# Designing a nanobody against a single-stranded DNA-binding protein

The target is a single-stranded DNA-binding protein from Azonexaceae, and the binder is a nanobody. Residues are numbered sequentially along each chain. Structures and binding outcomes alike are computed here; nothing has been measured in the laboratory.

Target sequence: MLKVSVETEVIDLKTGISAKTGKPYNIREQEAWMYGYGRDGQPQKHPQKIKLTLDDEQEKGYPVGQYILDPASIYVDRFGQVAIRARLRVPAAAVPAQPKAA

Starting binder sequence: EVQLQASGGGFVQPGGSLRLSCAASGYTVRRKNMGWFRQAPGKEREFVSAILNIGGDETYYADSVKGRFTISRDNSKNTVYLQMNSLRAEDTATYYCAPYRYYPDDDDDYYYYYWGQGTQVTVSS

Folding the sequences together gives this model.
Amino acid sequence: MLKVSVETEVIDLKTGISAKTGKPYNIREQEAWMYGYGRDGQPQKHPQKIKLTLDDEQEKGYPVGQYILDPASIYVDRFGQVAIRARLRVPAAAVPAQPKAA
Amino acid sequence: EVQLQASGGGFVQPGGSLRLSCAASGYTVRRKNMGWFRQAPGKEREFVSAILNIGGDETYYADSVKGRFTISRDNSKNTVYLQMNSLRAEDTATYYCAPYRYYPDDDDDYYYYYWGQGTQVTVSS
């Protein structure tokens, strides 16, 4: 499971017209921090910043909190290639919380 | 279930006008990005117009229809409109409405469009 921390509810709005296609766009982006793995398969010590592009059906961004990368983030594109659009899911209740002195 | 029903098409002479309606059910058009598209026989479906929620409604048009077509919405009726004036033969197509979803950083849109039945517009003498 890839852990993702959302630490701000700020939503960046990007608007314009694509020079590539001439189509207008209005997208919402939210910053998050992903705990990844190195090439050796070991967890990385520090999270890295990622940019979440919110779906239109998602009326609000993600609240501040701890998430995992949703498997639905991974799909097969029209060329038959594996592609990723990051989506977050709240961890299942059966997954232990960080059992720390809290 | 999402349904987007385009209507208001018909036969019209060049220079005439038509108003298309897109009534939505199971989908609220308020504050959503919505678009009109068209497809002529033997051609790919193409972008016509969009209304985007950018702190208020902003409207966009393909160059071929700019100045002649006007997109609008009526949130109380959950409906999007396309007013088409000064119609030309090249505007002949089936017209469709859909949620407008375009991510410019992708090489391809991965969205579904919820395509309903289109409405036929025929412009001919």
């Amino acid at each position: 499971m890839l852990k993702v921390s959302v630490e701000t509810e700020v939503i960046d709005l990007k608007t314009g017209i694509s020079a590539k296609t001439g189509k207008p766009y209005n997208i919402r982006e939210q910053e998050a921090w992903m705990y990844g793995y190195g090439r050796d398969g070991q967890p990385q010590k520090h999270p890295q910043k990622i940019k979440l592009t919110l779906d239109d059906e998602q009326e609000k961004g993600y609240p501040v909190g701890q998430y995992i990368l949703d498997p639905a983030s991974i799909y097969v594109d029209r060329f038959g290639q594996v592609a990723i659009r990051a989506r977050l899911r709240v961890p299942a209740a059966a997954v232990p919380a960080q059992p720390k002195a809290a | 279930e999402v349904q987007l029903q385009a209507s208001g098409g018909g036969f019209v002479q060049p220079g005439g006008s038509l108003r298309l309606s897109c009534a939505a059910s199971g989908y609220t058009v308020r504050r959503k990005n919505m678009g009109w598209f068209r497809q002529a026989p033997g051609k790919e479906r193409e972008f016509v117009s969009a209304i985007l929620n950018i702190g208020g409604d902003e409207t966009y048009y393909a160059d071929s229809v700019k100045g002649r077509f006007t997109i609008s919405r009526d949130n109380s009726k959950n409906t999007v409109y396309l007013q088409m004036n000064s119609l030309r033969a090249e505007d002949t197509a089936t017209y469709y409405c859909a949620p407008y979803r375009y991510y410019p950083d992708d090489d391809d849109d991965y969205y579904y469009y919820y395509w309903g039945q289109g409405t036929q517009v025929t412009v001919s003498s």

## The CDR3 tip and the edge around P24

Trial 1 makes the mutations I54L, Y103Q, D105Y and D109L in the starting design. The combination is a poorer predicted binder, so the start remains the running best. In CDR2, I54 rests against target T15 and N26. In CDR3, Y103 covers I27, T53 and R85, D105 forms a salt bridge with K14, and D109 only grazes K23. The variant's modelled placement is not reliable, so its new contacts are unknown. One likely cost is D105Y, which removes a negative charge facing a lysine.

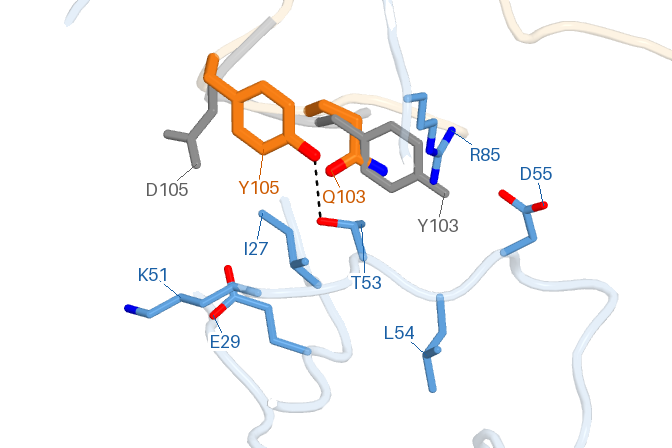
Binder mutations Y103Q and D105Y near target I27, T53 and R85, with old side chains gray, new ones orange and target residues blue. In every panel, a dashed line is a polar contact in that particular model; some don't hold up in repeat predictions, and the text doesn't count them.

Trial 2 tests R31K, R101G, Y102S and Y114I. Predicted affinity is lower, and nothing is carried forward. R31 in CDR1 pairs with target E59, and R101 in CDR3 pairs with E57. Y102 hydrogen-bonds to S18 and T21 and lies against both of them and K23, while Y114 has only a marginal contact with E57. Again the variant cannot be placed with confidence. A plausible reason is R101G, since glycine has no charge to offer an acidic partner.

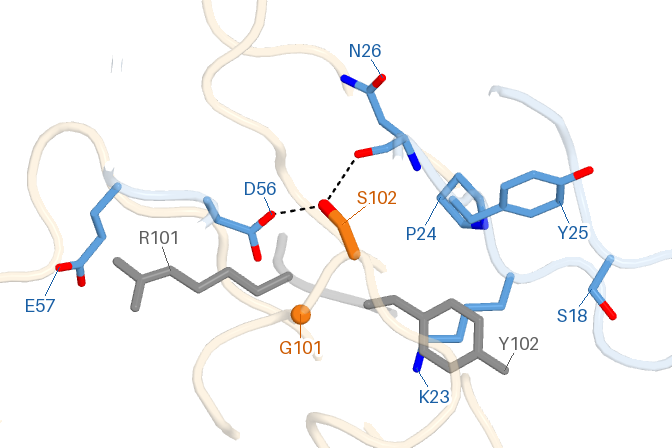
Binder mutations Y102S and R101G near target S18, K23, D56 and E57.

Trial 3 pairs Y100M with D108E, both in CDR3. Together they are expected to reduce affinity by a large margin, and the running best stands. The side chain of Y100 hydrogen-bonds to the backbone of target P24 and rests on that proline; D108 touches R78 and forms a salt bridge with it. The model does not settle where the new side chains go. Methionine lacks tyrosine's hydroxyl and ring, which may explain part of the loss, though D108E is not separated from it.

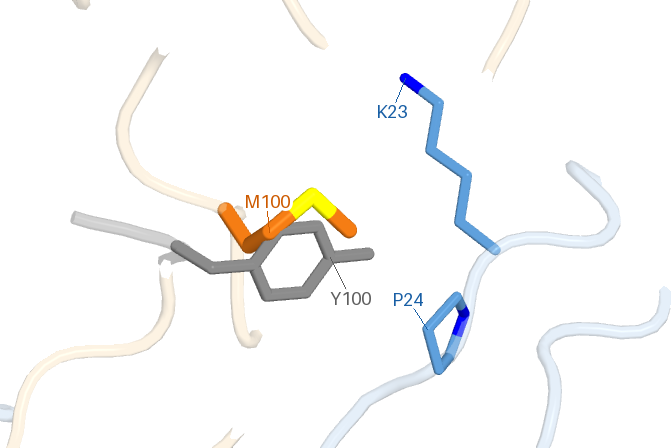
Binder mutation Y100M beside target K23 and P24.

Trial 4 combines N33Y, Y100R, P104E and D107E. This set is predicted to be strongly deleterious and is dropped. In the running best, N33 in CDR1 is at the margin of N26 and D56, Y100 holds P24 as before, P104 sits against Y25 and I27, and D107 is only near K20. No dependable pose shows what replaces these contacts. Arginine at 100 gives up the aromatic ring beside P24, a likely but unisolated cost.

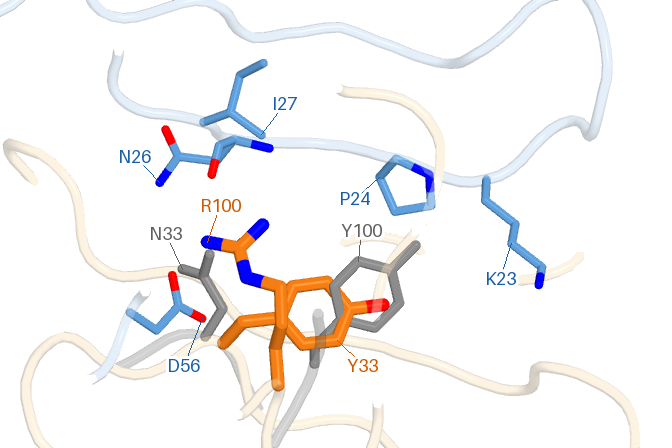
Binder mutations Y100R and N33Y near target P24, N26 and D56, with the variant laid onto the earlier design's pose.

Trial 5 introduces Y100D and Y114W. Predicted affinity is far lower, and the start is still the running best. Y100 loses its place against P24 to a short, charged side chain, while Y114 had only a slight contact with E57 to begin with. The variant's own contacts are unresolved. The inference is that aspartate cannot supply the ring that covers the proline.

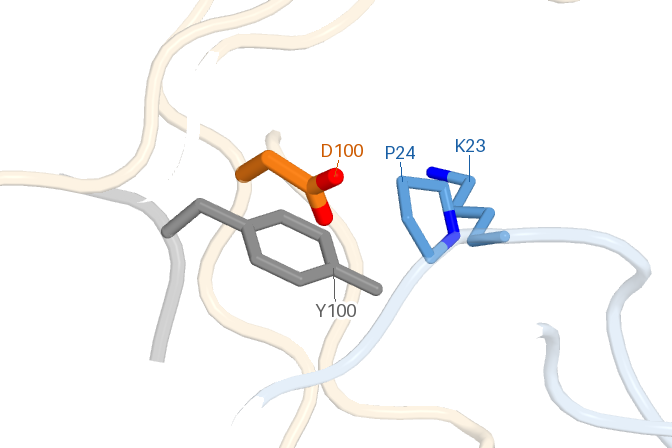
Binder mutation Y100D beside target K23 and P24.

## CDR1 and the far side of CDR3

Trial 6 makes N33D in CDR1 and Y111D in CDR3. The pair is a better predicted binder and becomes the running best. D33 now hydrogen-bonds to target N26 and rests on it, where N33 had only a marginal contact. Y111 had no steady target contact; D111 lies against Y75. Elsewhere, framework residue E44 gains a salt bridge with R78, R101 shifts its salt bridge from E57 to D55 and settles on D56, and D106 loses its salt bridge with R85. Added negative charge may suit a target surface that carries R78 and R85, but the trial does not say which mutation matters more.

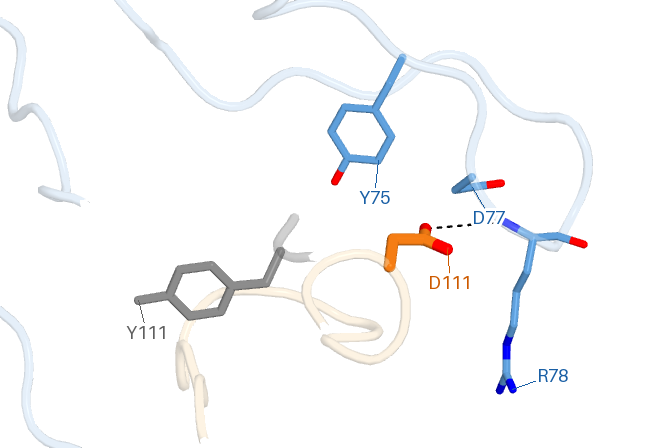
Binder mutation Y111D near target Y75, D77 and R78, with the old binder laid onto the new pose.

## CDR2 and the acidic loop

Trial 7 applies Y27S, D33T, L52N and R101V to the new running best. The result is predicted to be far worse, and none of the four is kept. Y27 in CDR1 only skims D56, D33 holds N26, and L52 in CDR2 covers P24. R101 forms salt bridges with D55 and D56, despite having R85 nearby. The variant has no trustworthy placement. Valine's lack of charge beside two aspartates is one probable cause among four changes.

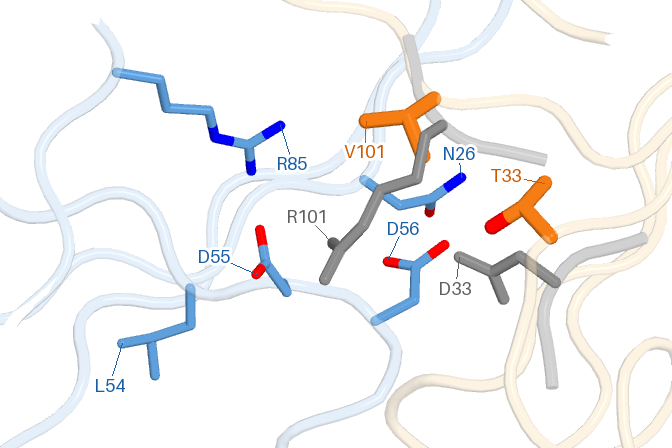
Binder mutations R101V and D33T near target N26, D55, D56 and R85.

Trial 8 brings in R30S, D33N and I54V. As a set they are predicted to be deleterious, so D33 and I54 remain. R30 in CDR1 has no steady target contact before or after the change. N33 returns to a marginal contact with N26 and D56, and V54 keeps N26 but loses T15. R101 goes back to pairing with E57, giving up D55 and D56, and E44 loses R78. Valine is smaller than isoleucine, which may account for the lost T15 contact.

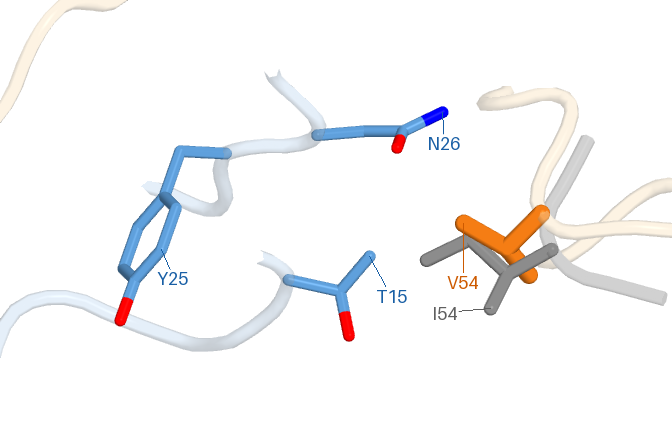
Binder mutation I54V near target T15, Y25 and N26.

Trial 9 joins I54L, P104L, D109K and Y112S. The expected effect is a large reduction in affinity, and the running best is unchanged. I54 touches T15 and N26, P104 covers Y25 and I27, D109 is just within reach of K23, and Y112 hydrogen-bonds to Y75 while lying against R85. The new contacts cannot be read from the model. Y112S removes an aromatic ring from R85, a possible contributor; the nonpolar swaps at 54 and 104 have no obvious explanation.

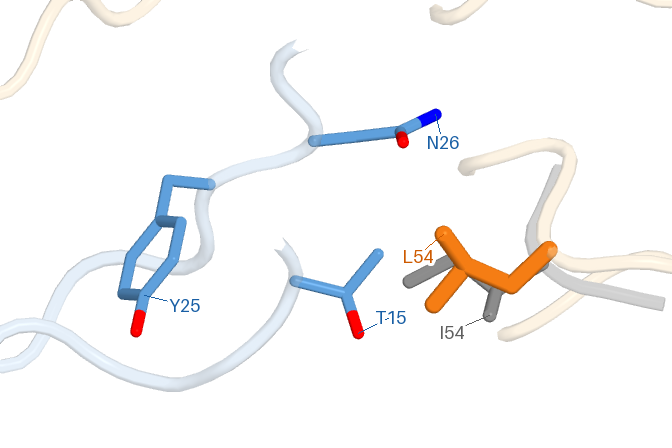
Binder mutation I54L near target T15, Y25 and N26.

Trial 10 tries L52Y, R101Y and D108E. It is a much poorer predicted binder, and all three are set aside. L52 covers P24, R101 pairs with D55 and D56, and D108 forms its salt bridge with R78. With no reliable pose, the replacements' contacts stay unknown. As with glycine and valine, tyrosine at 101 lacks the positive charge that faces the acidic loop, so the same inference applies.

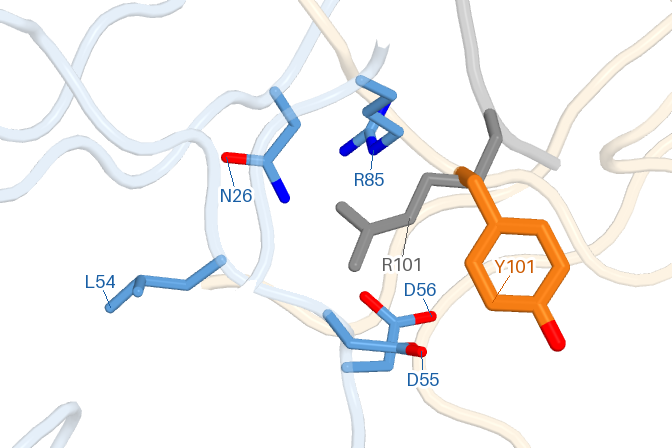
Binder mutation R101Y near target D55, D56 and R85, with the variant laid onto the earlier design's pose.

## CDR3 against the arginine side

Trial 11 changes K32R, Y103D and Y110D. The set is predicted to be neutral, and the running best is retained. K32 in CDR1 lies on D56; R32 reaches E57 as well. Y103 touches I27, T53 and R85 and hydrogen-bonds to R85, whereas D103 keeps I27 and forms a salt bridge with K14 but comes near E29. Y110 loses a slight contact with R78. D105 also gains K14, while E44 loses R78 and R101 loses D55 and D56. New and lost charge pairs may roughly offset each other.

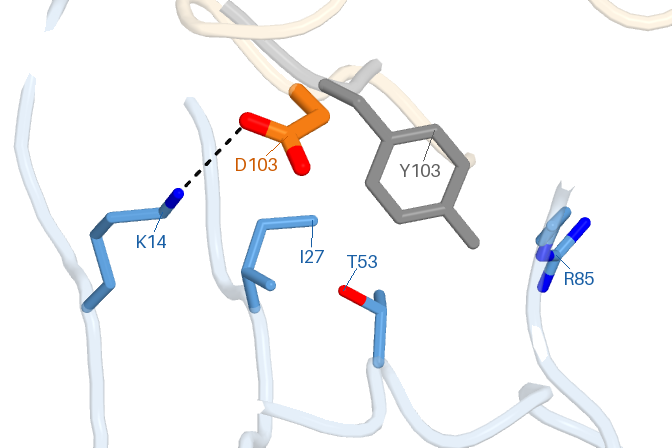
Binder mutation Y103D near target K14, I27, T53 and R85.

Trial 12 tests V29I, Y103H and D106Y. Predicted affinity is higher, and all three are carried forward. V29 in CDR1 has no steady target contact, and neither does I29. H103 keeps I27 and T53, adding a hydrogen bond to T53 while releasing R85. D106 has no steady contact in the running best, but Y106 lies on R85. Y27 now touches E57, and D108 hydrogen-bonds to Y75 and forms a salt bridge with R85. A polar aromatic side chain may suit the arginine, though the gain is shared among three mutations.

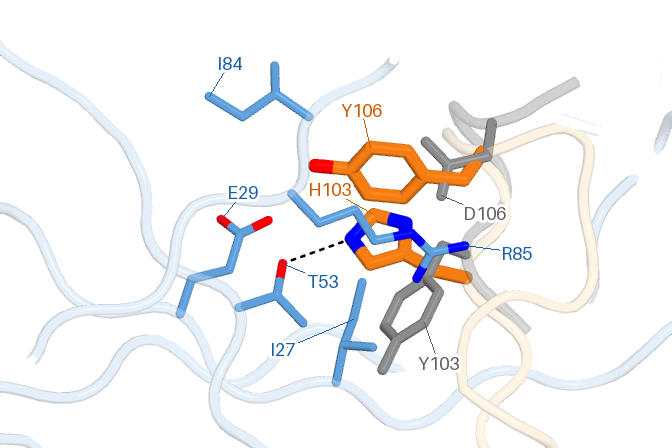
Binder mutations Y103H and D106Y near target I27, T53, I84 and R85.

Trial 13 applies R30S, D33N, I54V and D109P. The combination is expected to enhance affinity and becomes the running best. S30 has no steady target contact. N33 hydrogen-bonds to both the side chain and the backbone of N26, and V54 retains T15 and N26. P109 meets Y75, where D109 had no steady contact. D107 gains contacts with Y75 and R78, while Y27 loses E57, D108 loses its hydrogen bond to Y75, and Y110 loses Y75. The first three mutations were unfavorable together in trial 8. Either D109P or the changed background could make the difference; nonpolar proline against Y75 is one reasonable explanation.

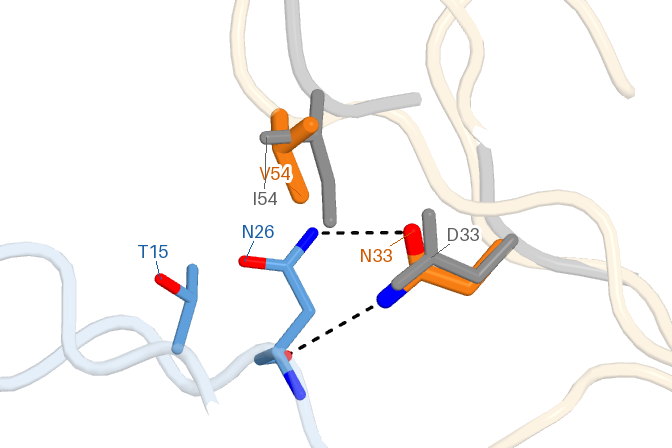
Binder mutations I54V and D33N near target T15 and N26.

Trial 14 makes Y27F, Y106F, D111S and Y114F. Together they are predicted to be strongly deleterious, and the running best holds. Y27 loses its hydrogen bond to D56, and Y114 loses its own to E57. Y106 leaves R85 for slight contacts with T53 and I84, and D111 gives up a salt bridge with R85. N33 and V54 also lose contacts with N26 and T15. Removing hydroxyls and a negative charge beside charged target residues is a consistent, though shared, explanation.

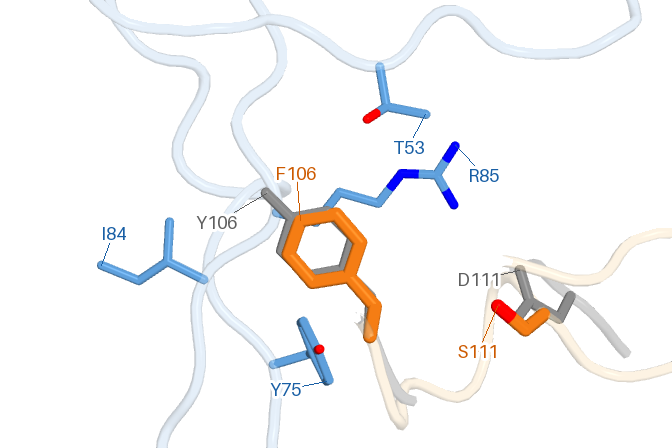
Binder mutations Y106F and D111S near target T53, Y75, I84 and R85.

Trial 15 pairs V54N in CDR2 with D108R in CDR3. Predicted affinity falls steeply, and neither mutation is kept. N54 holds N26 but loses T15. D108 had touched Y75 and formed salt bridges with R85 and R87; R108 instead pairs with D77 and hydrogen-bonds to Q81. R101 loses D56, Y106 loses R85, and D105 comes near E29. Reversing the charge opposite two arginines probably hurts, even with a new acidic partner.

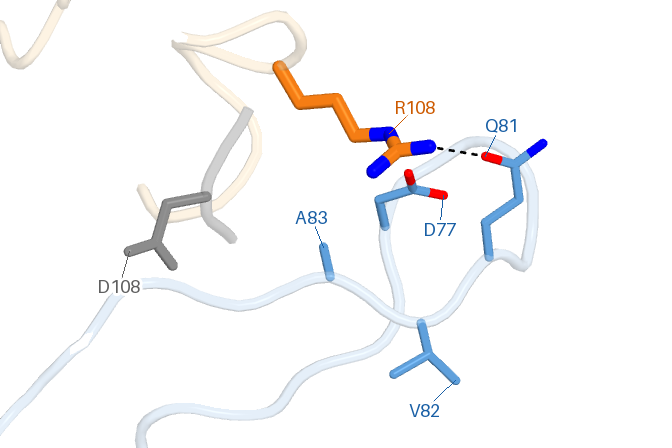
Binder mutation D108R near target D77, Q81, V82 and A83, with the old binder laid onto the new pose.

Trial 16 combines L52I, Y102D, P104E and D108E. It is a far poorer predicted binder, and the running best stays in place. L52 covers P24 and N26. Y102 hydrogen-bonds to S18 and T21 and also lies against K23 and Y25. P104 meets Y25, and D108 pairs with R85 and R87. The variant's contacts are not dependable. Y102D removes a large aromatic surface, a likely cost that the other changes obscure.

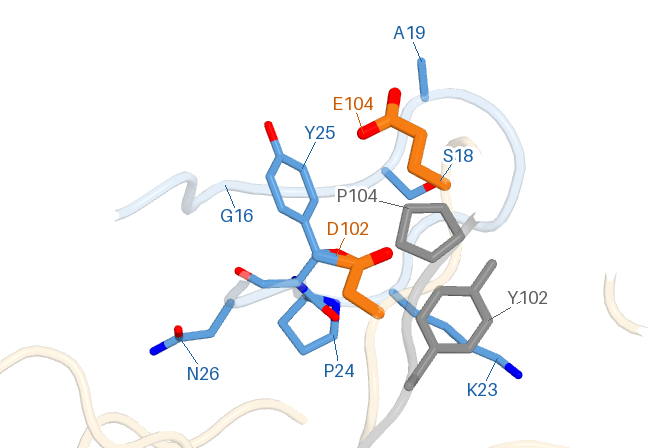
Binder mutations Y102D and P104E near target S18, K23, P24 and Y25.

## The whole interface

The overall best is the design from trial 13, with a far higher predicted affinity than the start. It differs by V29I, R30S, I54V, Y103H, D106Y, D109P and Y111D; position 33 is asparagine again.

Final binder sequence: EVQLQASGGGFVQPGGSLRLSCAASGYTISRKNMGWFRQAPGKEREFVSAILNVGGDETYYADSVKGRFTISRDNSKNTVYLQMNSLRAEDTATYYCAPYRYHPDYDDPYDYYYWGQGTQVTVSS

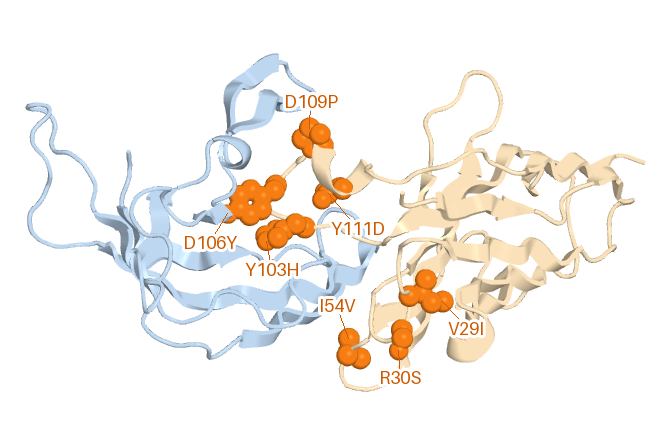
The final complex, with the target pale blue, the binder pale orange and the side chains that differ from the start as orange spheres.

## What this target wants from a binder

The predictions favor a tyrosine at 100, with its ring on target P24 and its hydroxyl available for hydrogen bonding. Methionine, arginine and aspartate all fare much worse there, though always alongside other mutations. Y102 likewise combines ring and hydroxyl near S18, T21 and K23; serine and aspartate appear in poorer sets. L52 belongs on P24, and none of its replacements, even isoleucine, appears in a better design.

The acidic loop, D55 to E57, favors a positive charge at 101. Glycine, valine and tyrosine all lack it, and all sit in losing combinations. Y27 and Y114 add hydrogen bonds to this loop in the final model, so keeping their hydroxyls is sensible.

Around R85 and R87, the predictions favor aspartate at 108 and 111 and tyrosine at 106. Avoid arginine at 108, and treat glutamate there with caution: it never appears in a successful set, but it is never tested alone. Proline at 109 offers a nonpolar contact for Y75.

Some positions depend on their surroundings. Asparagine or aspartate at 33 can serve N26, and valine at 54 is favored only in the later background. At 103, histidine appears in a better set, aspartate in a neutral one and glutamine in a poorer one. Mutations at 29 and 30 have no steady target contacts, so their contribution remains unexplained. Testing the combined mutations singly would show which of these preferences hold.